User: The target is a thioesterase from Cyanophyceae.

Target sequence: MRETWFIYPVQVYPQDTDYAGVAWHGSYIHWLERARVAWLQGRGLNFSDLVAAGCDLPVVDVAIRYYKPIFLGEEILVKARPRPRQGVRLVWDYELTRQAERVCTATVALAPLERSTGKLYRRLPDLLAQVLDA

Starting nanobody, numbered sequentially along the chain: QVQLQESGGGLVQPGGSLRLSCAASGFTVNDYYMYWVRQAPGEGREWVSVIFQNSDNTYYADSVKGRFTIARDNVKNTLYLLMDSLKSDDTAVYYCAALEAPRGPHILILHWGQGTQVTVSS

This is the structural model for those sequences.
């Protein structure tokens, strides 16, 4: 079953923008991460739980398509949802909107690692599976 | 400490209306992004609506747009969800949630209420 969109609201501050008041590409990556972390926290998985379990969640791929610029002082929504899981790879879809207008789309892929070995898990850790497969 | 308590759920016929309330304590509702979230049995959570901190800007999921209204009353420190034209698909436990400002790069705190049951049935 496809997950519904989680909605992470963003107000665009000066530190999110370049000298012309336009959101720079690093700000998008930051907002995508915050939306993902908030989604996980809302399902009961805090980042500290991953740390305690020795599980790292490195990002291994980021694809962002920019349709329209985002400006200082604007309010936007970061819509986020995980794709149905394919093994241990975690993929997230994003749509960024301004007043219902789509201004950006993105995908982010993560590959969970066991910190002690630096190796990919052969099977998704239970703490992640319980949240993502629920 | 942050506390959220929903009320106003119940049994209602299709086409009916219901108003949910979420009484907040330990923080000011205007200072937080406030959500209504619902979960039907065997389903994932659906993020129904949000009202922005320090703003009247709102968002509605497509499934409820035009039928539901989110509002806050800063005097009573209460969040509302006015639900009109209710359908059987709207049957769910409805939760109020509040999003704190981030405390660090990976410390995001969503506070949750206990939920109130809404049942739309003929």
């Amino acid at each position: 079953m496809r997950e519904t969109w989680f909605i992470y609201p963003v107000q665009v501050y000066p530190q999110d923008t370049d000298y012309a008041g336009v959101a720079w590409h690093g700000s998008y990556i930051h907002w995508l991460e915050r939306a993902r972390v908030a989604w996980l926290q809302g399902r009961g998985l805090n980042f500290s739980d991953l740390v305690a379990a020795g599980c790292d969640l490195p990002v291994v791929d980021v694809a962002i398509r920019y349709y329209k610029p985002i400006f200082l002082g604007e309010e936007i929504l970061v819509k986020a949802r995980p794709r149905p899981r394919q093994g241990v790879r975690l993929v997230w879809d994003y749509e960024l909107t301004r007043q219902a207008e789509r201004v950006c789309t993105a995908t982010v892929a993560l590959a969970p690692l066991e910190r002690s070995t630096g190796k990919l898990y052969r099977r998704l850790p239970d703490l992640l599976a319980q949240v993502l497969d629920a | 400490q942050v506390q959220l308590q929903e009320s106003g759920g119940g049994l209602v016929q299709p086409g009916g209306s219901l108003r949910l309330s979420c009484a907040a304590s330990g923080f000011t509702v205007n200072d937080y992004y406030m959500y209504w979230v619902r979960q039907a049995p065997g389903e994932g959570r659906e993020w129904v609506s949000v009202i922005f901190q320090n703003s009247d800007n709102t968002y509605y999921a497509d499934s409820v747009k035009g039928r539901f209204t989110i509002a806050r009353d800063n005097v009573k420190n209460t969040l509302y969800l006015l639900m009109d034209s209710l359908k059987s698909d709207d049957t769910a436990v409805y939760y109020c949630a509040a999003l704190e400002a981030p405390r660090g790069p990976h410390i995001l705190i969503l506070h949750w209420g206990q939920g109130t049951q809404v049942t739309v049935s003929s």

Reply: All structures and effects discussed here are computed predictions, not experimental measurements.

User: What happens with Y35W, S55F and L99V together?

Reply: Computed binding goes down sharply. In the starting nanobody, Y35 lies against target I7 and hydrogen-bonds to its backbone, L99 rests on target Y8, and S55 grazes target E75. The variant has no reliable pose, so its contacts cannot show which mutation is responsible.

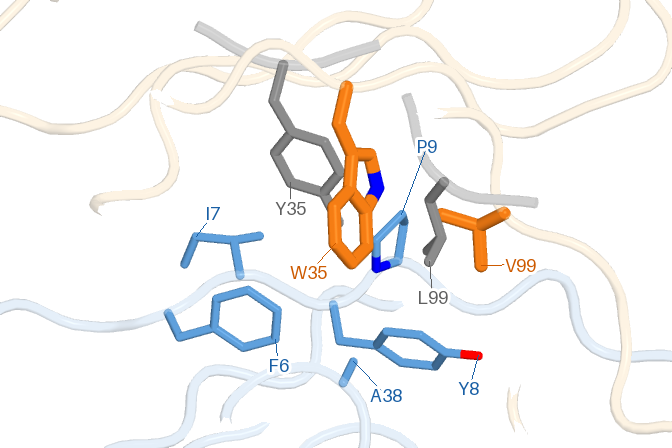
Y35W and L99V near target F6, I7, Y8 and A38, with old side chains gray, new ones orange and target residues blue. Only one of the repeated predictions is pictured each time, with dashes for its possible hydrogen bonds; some don't hold up in repeat predictions, and the text doesn't count them.

User: How about Y33S with F52R?

Reply: That pair is expected to hurt. Binder Y33 in CDR1 and F52 in CDR2 both contact target P9, and F52 also reaches target E75 and L77. Replacing both rings with polar side chains probably removes useful packing, though the new pose is uncertain.

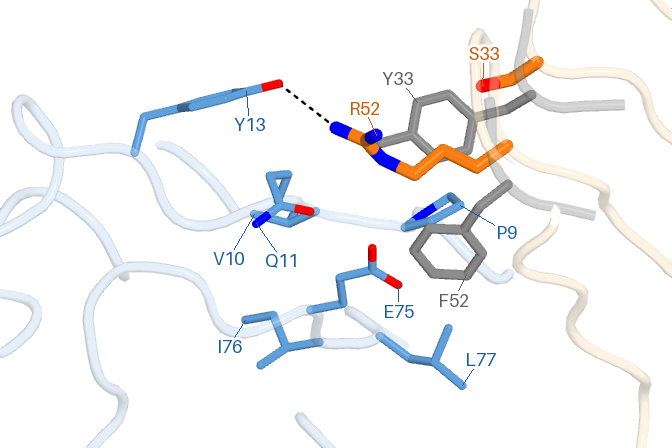
F52R and Y33S beside target P9, Q11, E75 and L77.

User: And V50T with F52W?

Reply: They are predicted to diminish binding greatly. Binder V50 sits at the edge of target I7 and P9, near the patch that F52 covers. A larger ring or a new hydroxyl may fit poorly on these strands, but the variant cannot be placed with confidence.

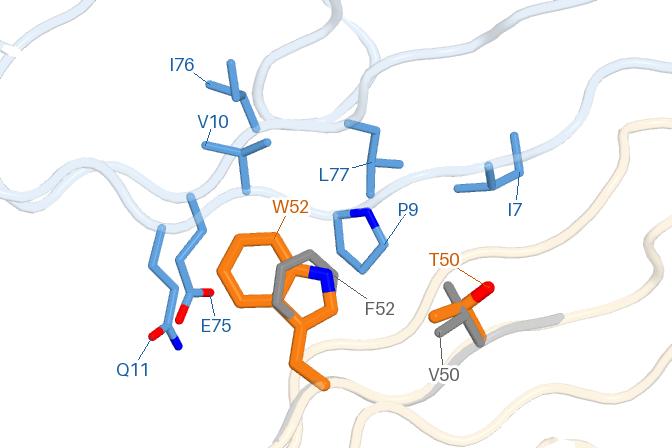
F52W and V50T, overlaid on the earlier pose, near target I7, P9, E75 and L77.

User: What about Y33S, Y35D and H106L?

Reply: Computed binding drops steeply, with no dependable pose, so the starting design remains the current lead. The mutations remove the tyrosines that meet target P9 and I7, plus a histidine that hydrogen-bonds to target E33 and touches target F47. A charge beside the nonpolar I7 could be costly, but its effect is not isolated.

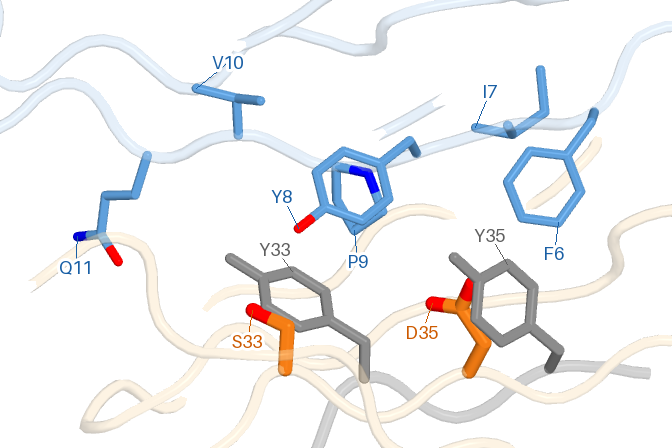
Y35D and Y33S along target residues F6 to Q11.

User: What does L110F do alone?

Reply: It is predicted to boost binding, and this variant becomes the current lead. Binder L110, in CDR3, makes a backbone hydrogen bond to target Q41. Phenylalanine keeps that bond and adds packing against target F6, A38 and G42. The broader ring appears to fill a space between strand and helix that leucine leaves open.

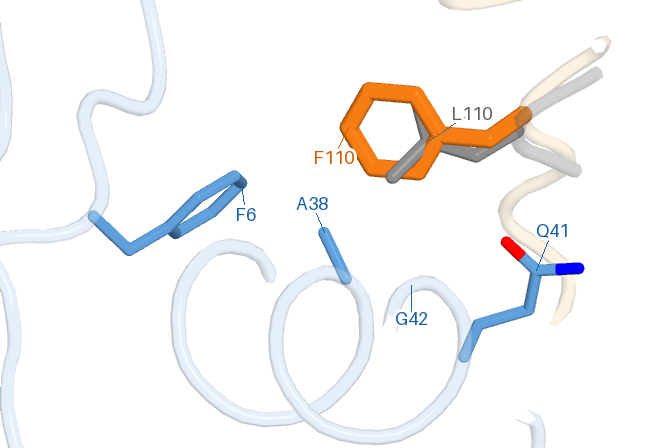
L110F among target F6, A38, Q41 and G42.

User: What if P102Q and H106L are added?

Reply: Computed binding goes up, and both join the current lead. Binder P102 leans on target R34, whereas Q102 hydrogen-bonds to it through its own backbone. At binder position 106, leucine gives up histidine's contacts with target E33 and V37, including the hydrogen bond, but stays against target F47. Binder Y33 also gains a hydrogen bond to target Q11. Removing proline may let CDR3 settle better, although neither mutation can be credited alone.

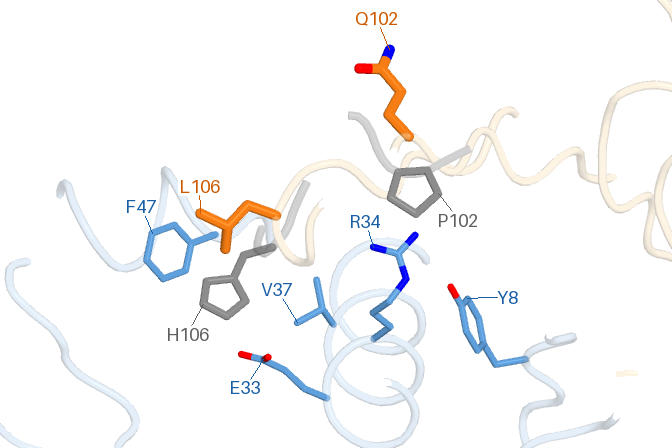
H106L and P102Q near target E33, R34, V37 and F47.

User: How do V50Y and F52Y fare?

Reply: They are expected to hurt badly. In the current lead, V50 contacts target I7, and F52 nestles among target P9, Q11, E75 and L77. Both replacements add bulk and a hydroxyl, so crowding is plausible, but there is no trustworthy pose to confirm it.

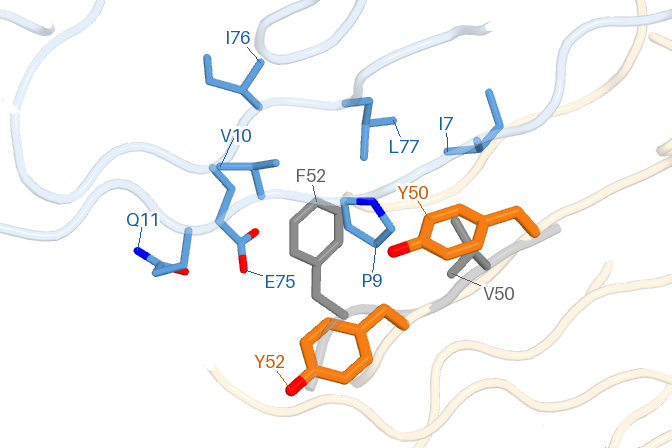
F52Y and V50Y facing target I7, P9, Q11, E75 and L77.

User: And Y35W by itself?

Reply: Computed binding falls far below that of the current lead. Tryptophan keeps the tyrosine's contact with target F6 and its hydrogen bond to the I7 backbone, but its packing moves from target I7 to P9. New contacts form elsewhere, while hydrogen bonds from binder Y33 to target Q11 and from binder F110 to target Q41 disappear. The larger ring seems to shift the fit across the interface.

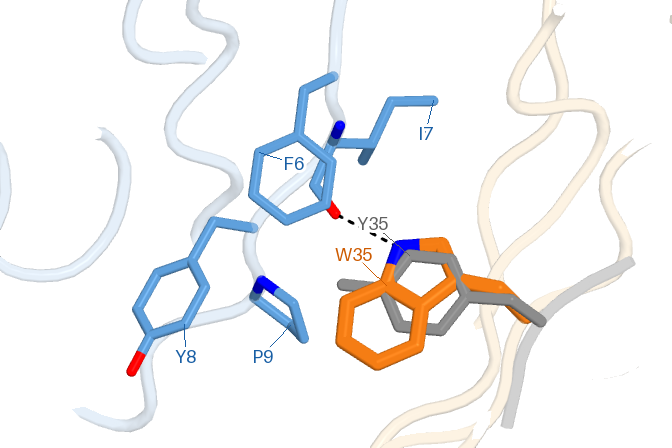
Y35W beside target F6, I7, Y8 and P9.

User: What comes of S55R with F110N?

Reply: The pair is predicted to diminish binding severely, and no clear pose emerges. Binder S55 hydrogen-bonds to target E75 in the current lead. Arginine could in principle pair with that glutamate, but asparagine probably cannot replace the ring's packing on target F6, A38 and G42. Either mutation could contribute.

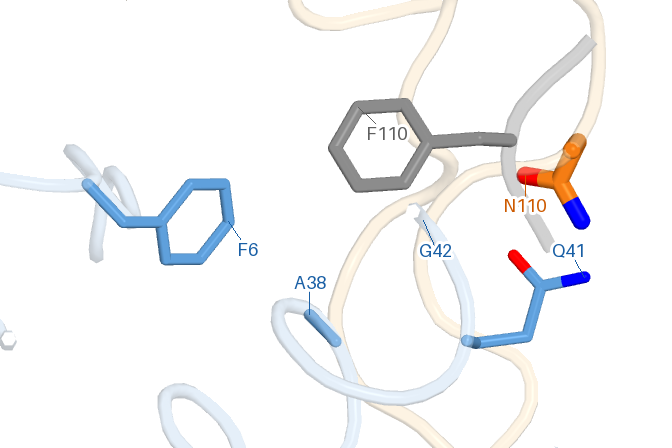
F110N, overlaid on the earlier pose, near target F6, A38, Q41 and G42.

User: What about S55T, R103L and F110T?

Reply: Computed binding goes down a long way. Binder T55 keeps the hydrogen bond to target E75, and L103, like the arginine, only brushes the target. Binder T110 hydrogen-bonds to target Q41 but loses the packing on F6, A38 and G42. Given the L110F result, that loss is the likeliest cause, though this variant does not isolate it.

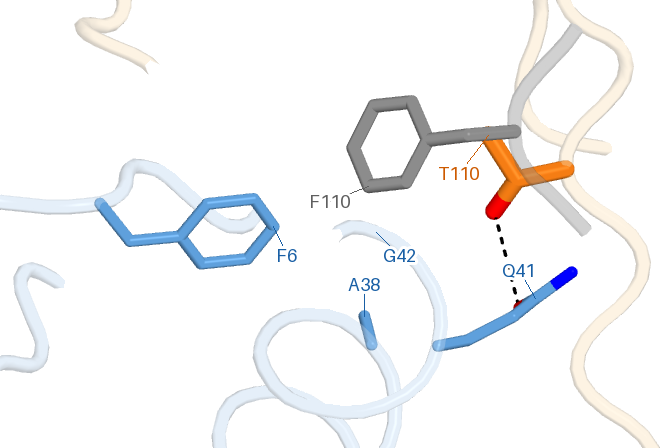
F110T with target F6, A38, Q41 and G42.

User: How does Y59D compare?

Reply: It is expected to hurt a great deal. Binder Y59 covers target I7 and L77. Aspartate still touches L77 and forms a salt bridge with target K79, but leaves I7. Binder K65 also ends up near the like-charged K79, and hydrogen bonds to target Q11 are lost. The salt bridge apparently cannot make up for these changes.

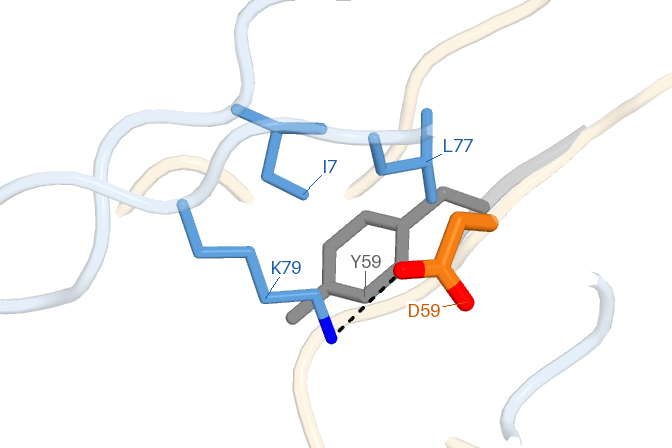
Y59D next to target I7, L77 and K79.

User: What do Y33A, Q102M and R103N do together?

Reply: They are expected to help, and all three pass into the current lead. Binder A33 still touches target P9 but loses the hydrogen bond to Q11. Binder M102 only skims target R34, without the earlier backbone bond, and N103 has no stable contact. Meanwhile, binder F52 gains packing on target I76, and binder L99 on target A38. A smaller residue at 33 might allow closer seating, but with several contacts lost, the gain is not clearly explained.

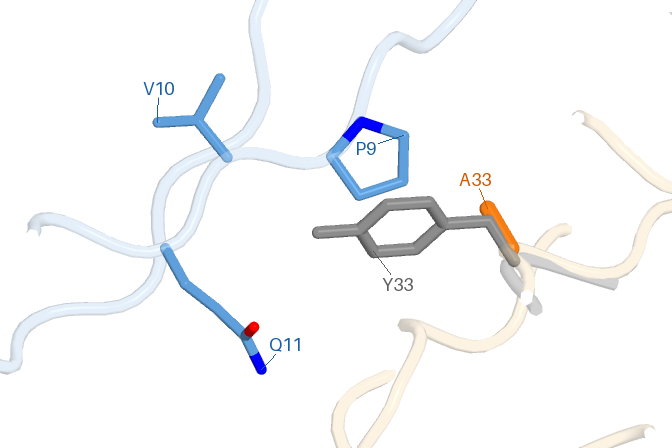
Y33A near target P9, V10 and Q11.

User: And Q53W?

Reply: Computed binding is essentially unchanged, so the current lead keeps Q53. Tryptophan retains the backbone hydrogen bond to target Q11, lies along target P9, V10 and Q11, and adds hydrogen bonds to Q11 and Y13. The contacts do not explain why this brings no predicted benefit.

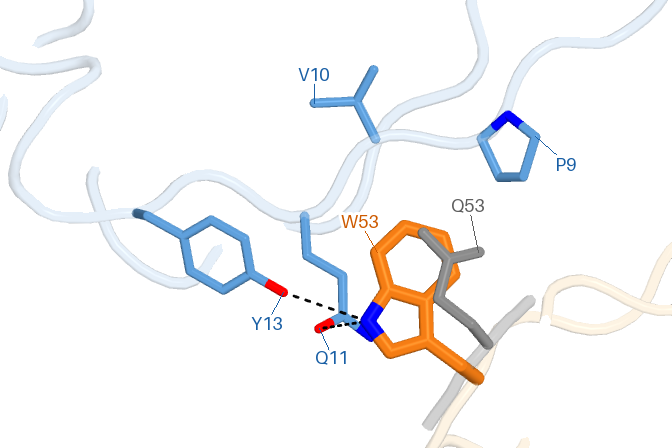
Q53W alongside target P9, V10, Q11 and Y13.

User: What is the effect of N103R?

Reply: Computed binding rises, making this variant the current lead. Where asparagine has no lasting contact, the restored arginine rests against target Y13. The backbones of binder M102 and P105 gain hydrogen bonds to target R34, and binder L108 reaches target Y8. The long side chain may steady CDR3 against the target.

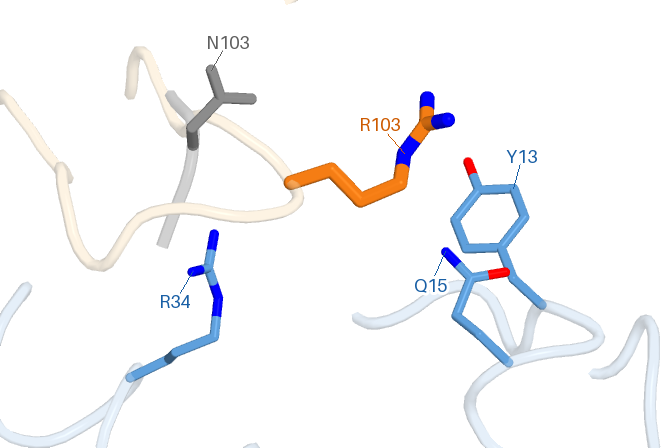
N103R near target Y13, Q15 and R34, with the old binder overlaid on the new pose.

User: How about Q53M, Y59T and R103K?

Reply: This combination is predicted to diminish binding and is not carried forward. Binder M53 keeps the backbone bond to target Q11, and T59 still touches target I7 and L77, though with a smaller side chain. Binder K103 loses target Y13, and the contacts of binder M102 with target R34 and binder L108 with target Y8 also go. Positive charge alone may not substitute for arginine, but the other mutations could share the blame.

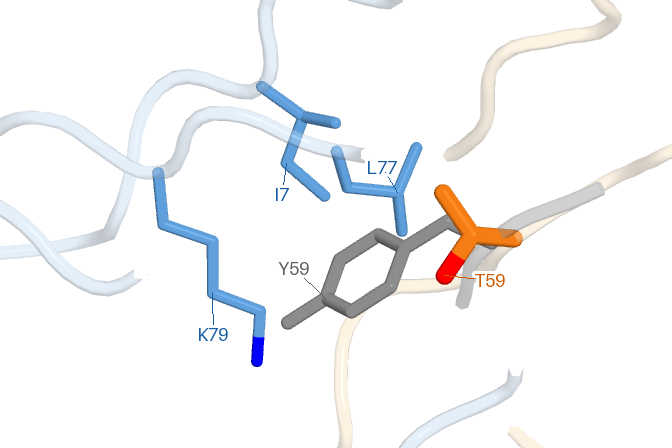
Y59T beside target I7, L77 and K79.

User: Which design ranks highest overall, and what does this target want from a binder?

Reply: The best is the lead obtained with N103R, whose computed binding is far above the start's and whose interface is confidently predicted. It differs from the start by Y33A, P102M, H106L and L110F.

Final sequence: QVQLQESGGGLVQPGGSLRLSCAASGFTVNDYAMYWVRQAPGEGREWVSVIFQNSDNTYYADSVKGRFTIARDNVKNTLYLLMDSLKSDDTAVYYCAALEAMRGPLILIFHWGQGTQVTVSS

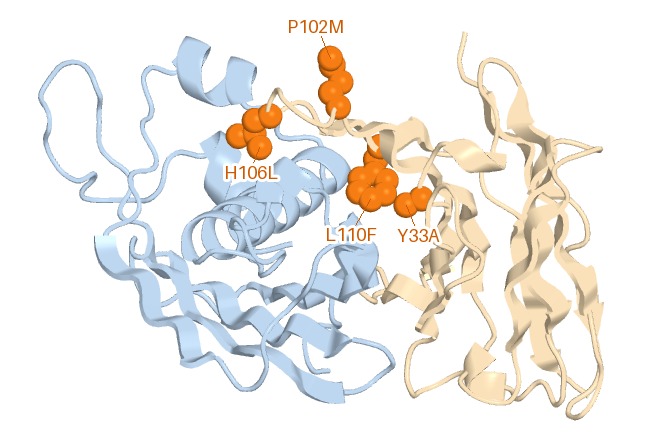
The whole final complex, with the target pale blue, the binder pale orange and side chains that differ from the start as orange spheres.

The predictions favor closely fitted nonpolar packing on the target's strands and adjoining helix. On the strands, they favor tyrosine at binder position 35 for target F6 and the I7 backbone, phenylalanine at 52 for target P9 and L77, and tyrosine at 59 for target I7 and L77. Compact valine suits binder position 50, alanine suffices at 33, and the small polar S55 and N57 hydrogen-bond to target E75.

At the helix, the clearest preference is phenylalanine at binder position 110, spanning target F6, A38 and G42. Binder leucines 106 and 108 cover target R34 and V37, the CDR3 backbone hydrogen-bonds to R34, and arginine is favored at binder position 103, against target Y13.

The predictions argue against tryptophan at binder position 35 and aspartate at 59. Small polar residues at 110 and larger residues at 50 or 52 also look unfavorable, although that evidence comes from combined mutations. An added salt bridge or extra contacts need not raise computed binding, so preserving the fit across the whole interface appears to matter more.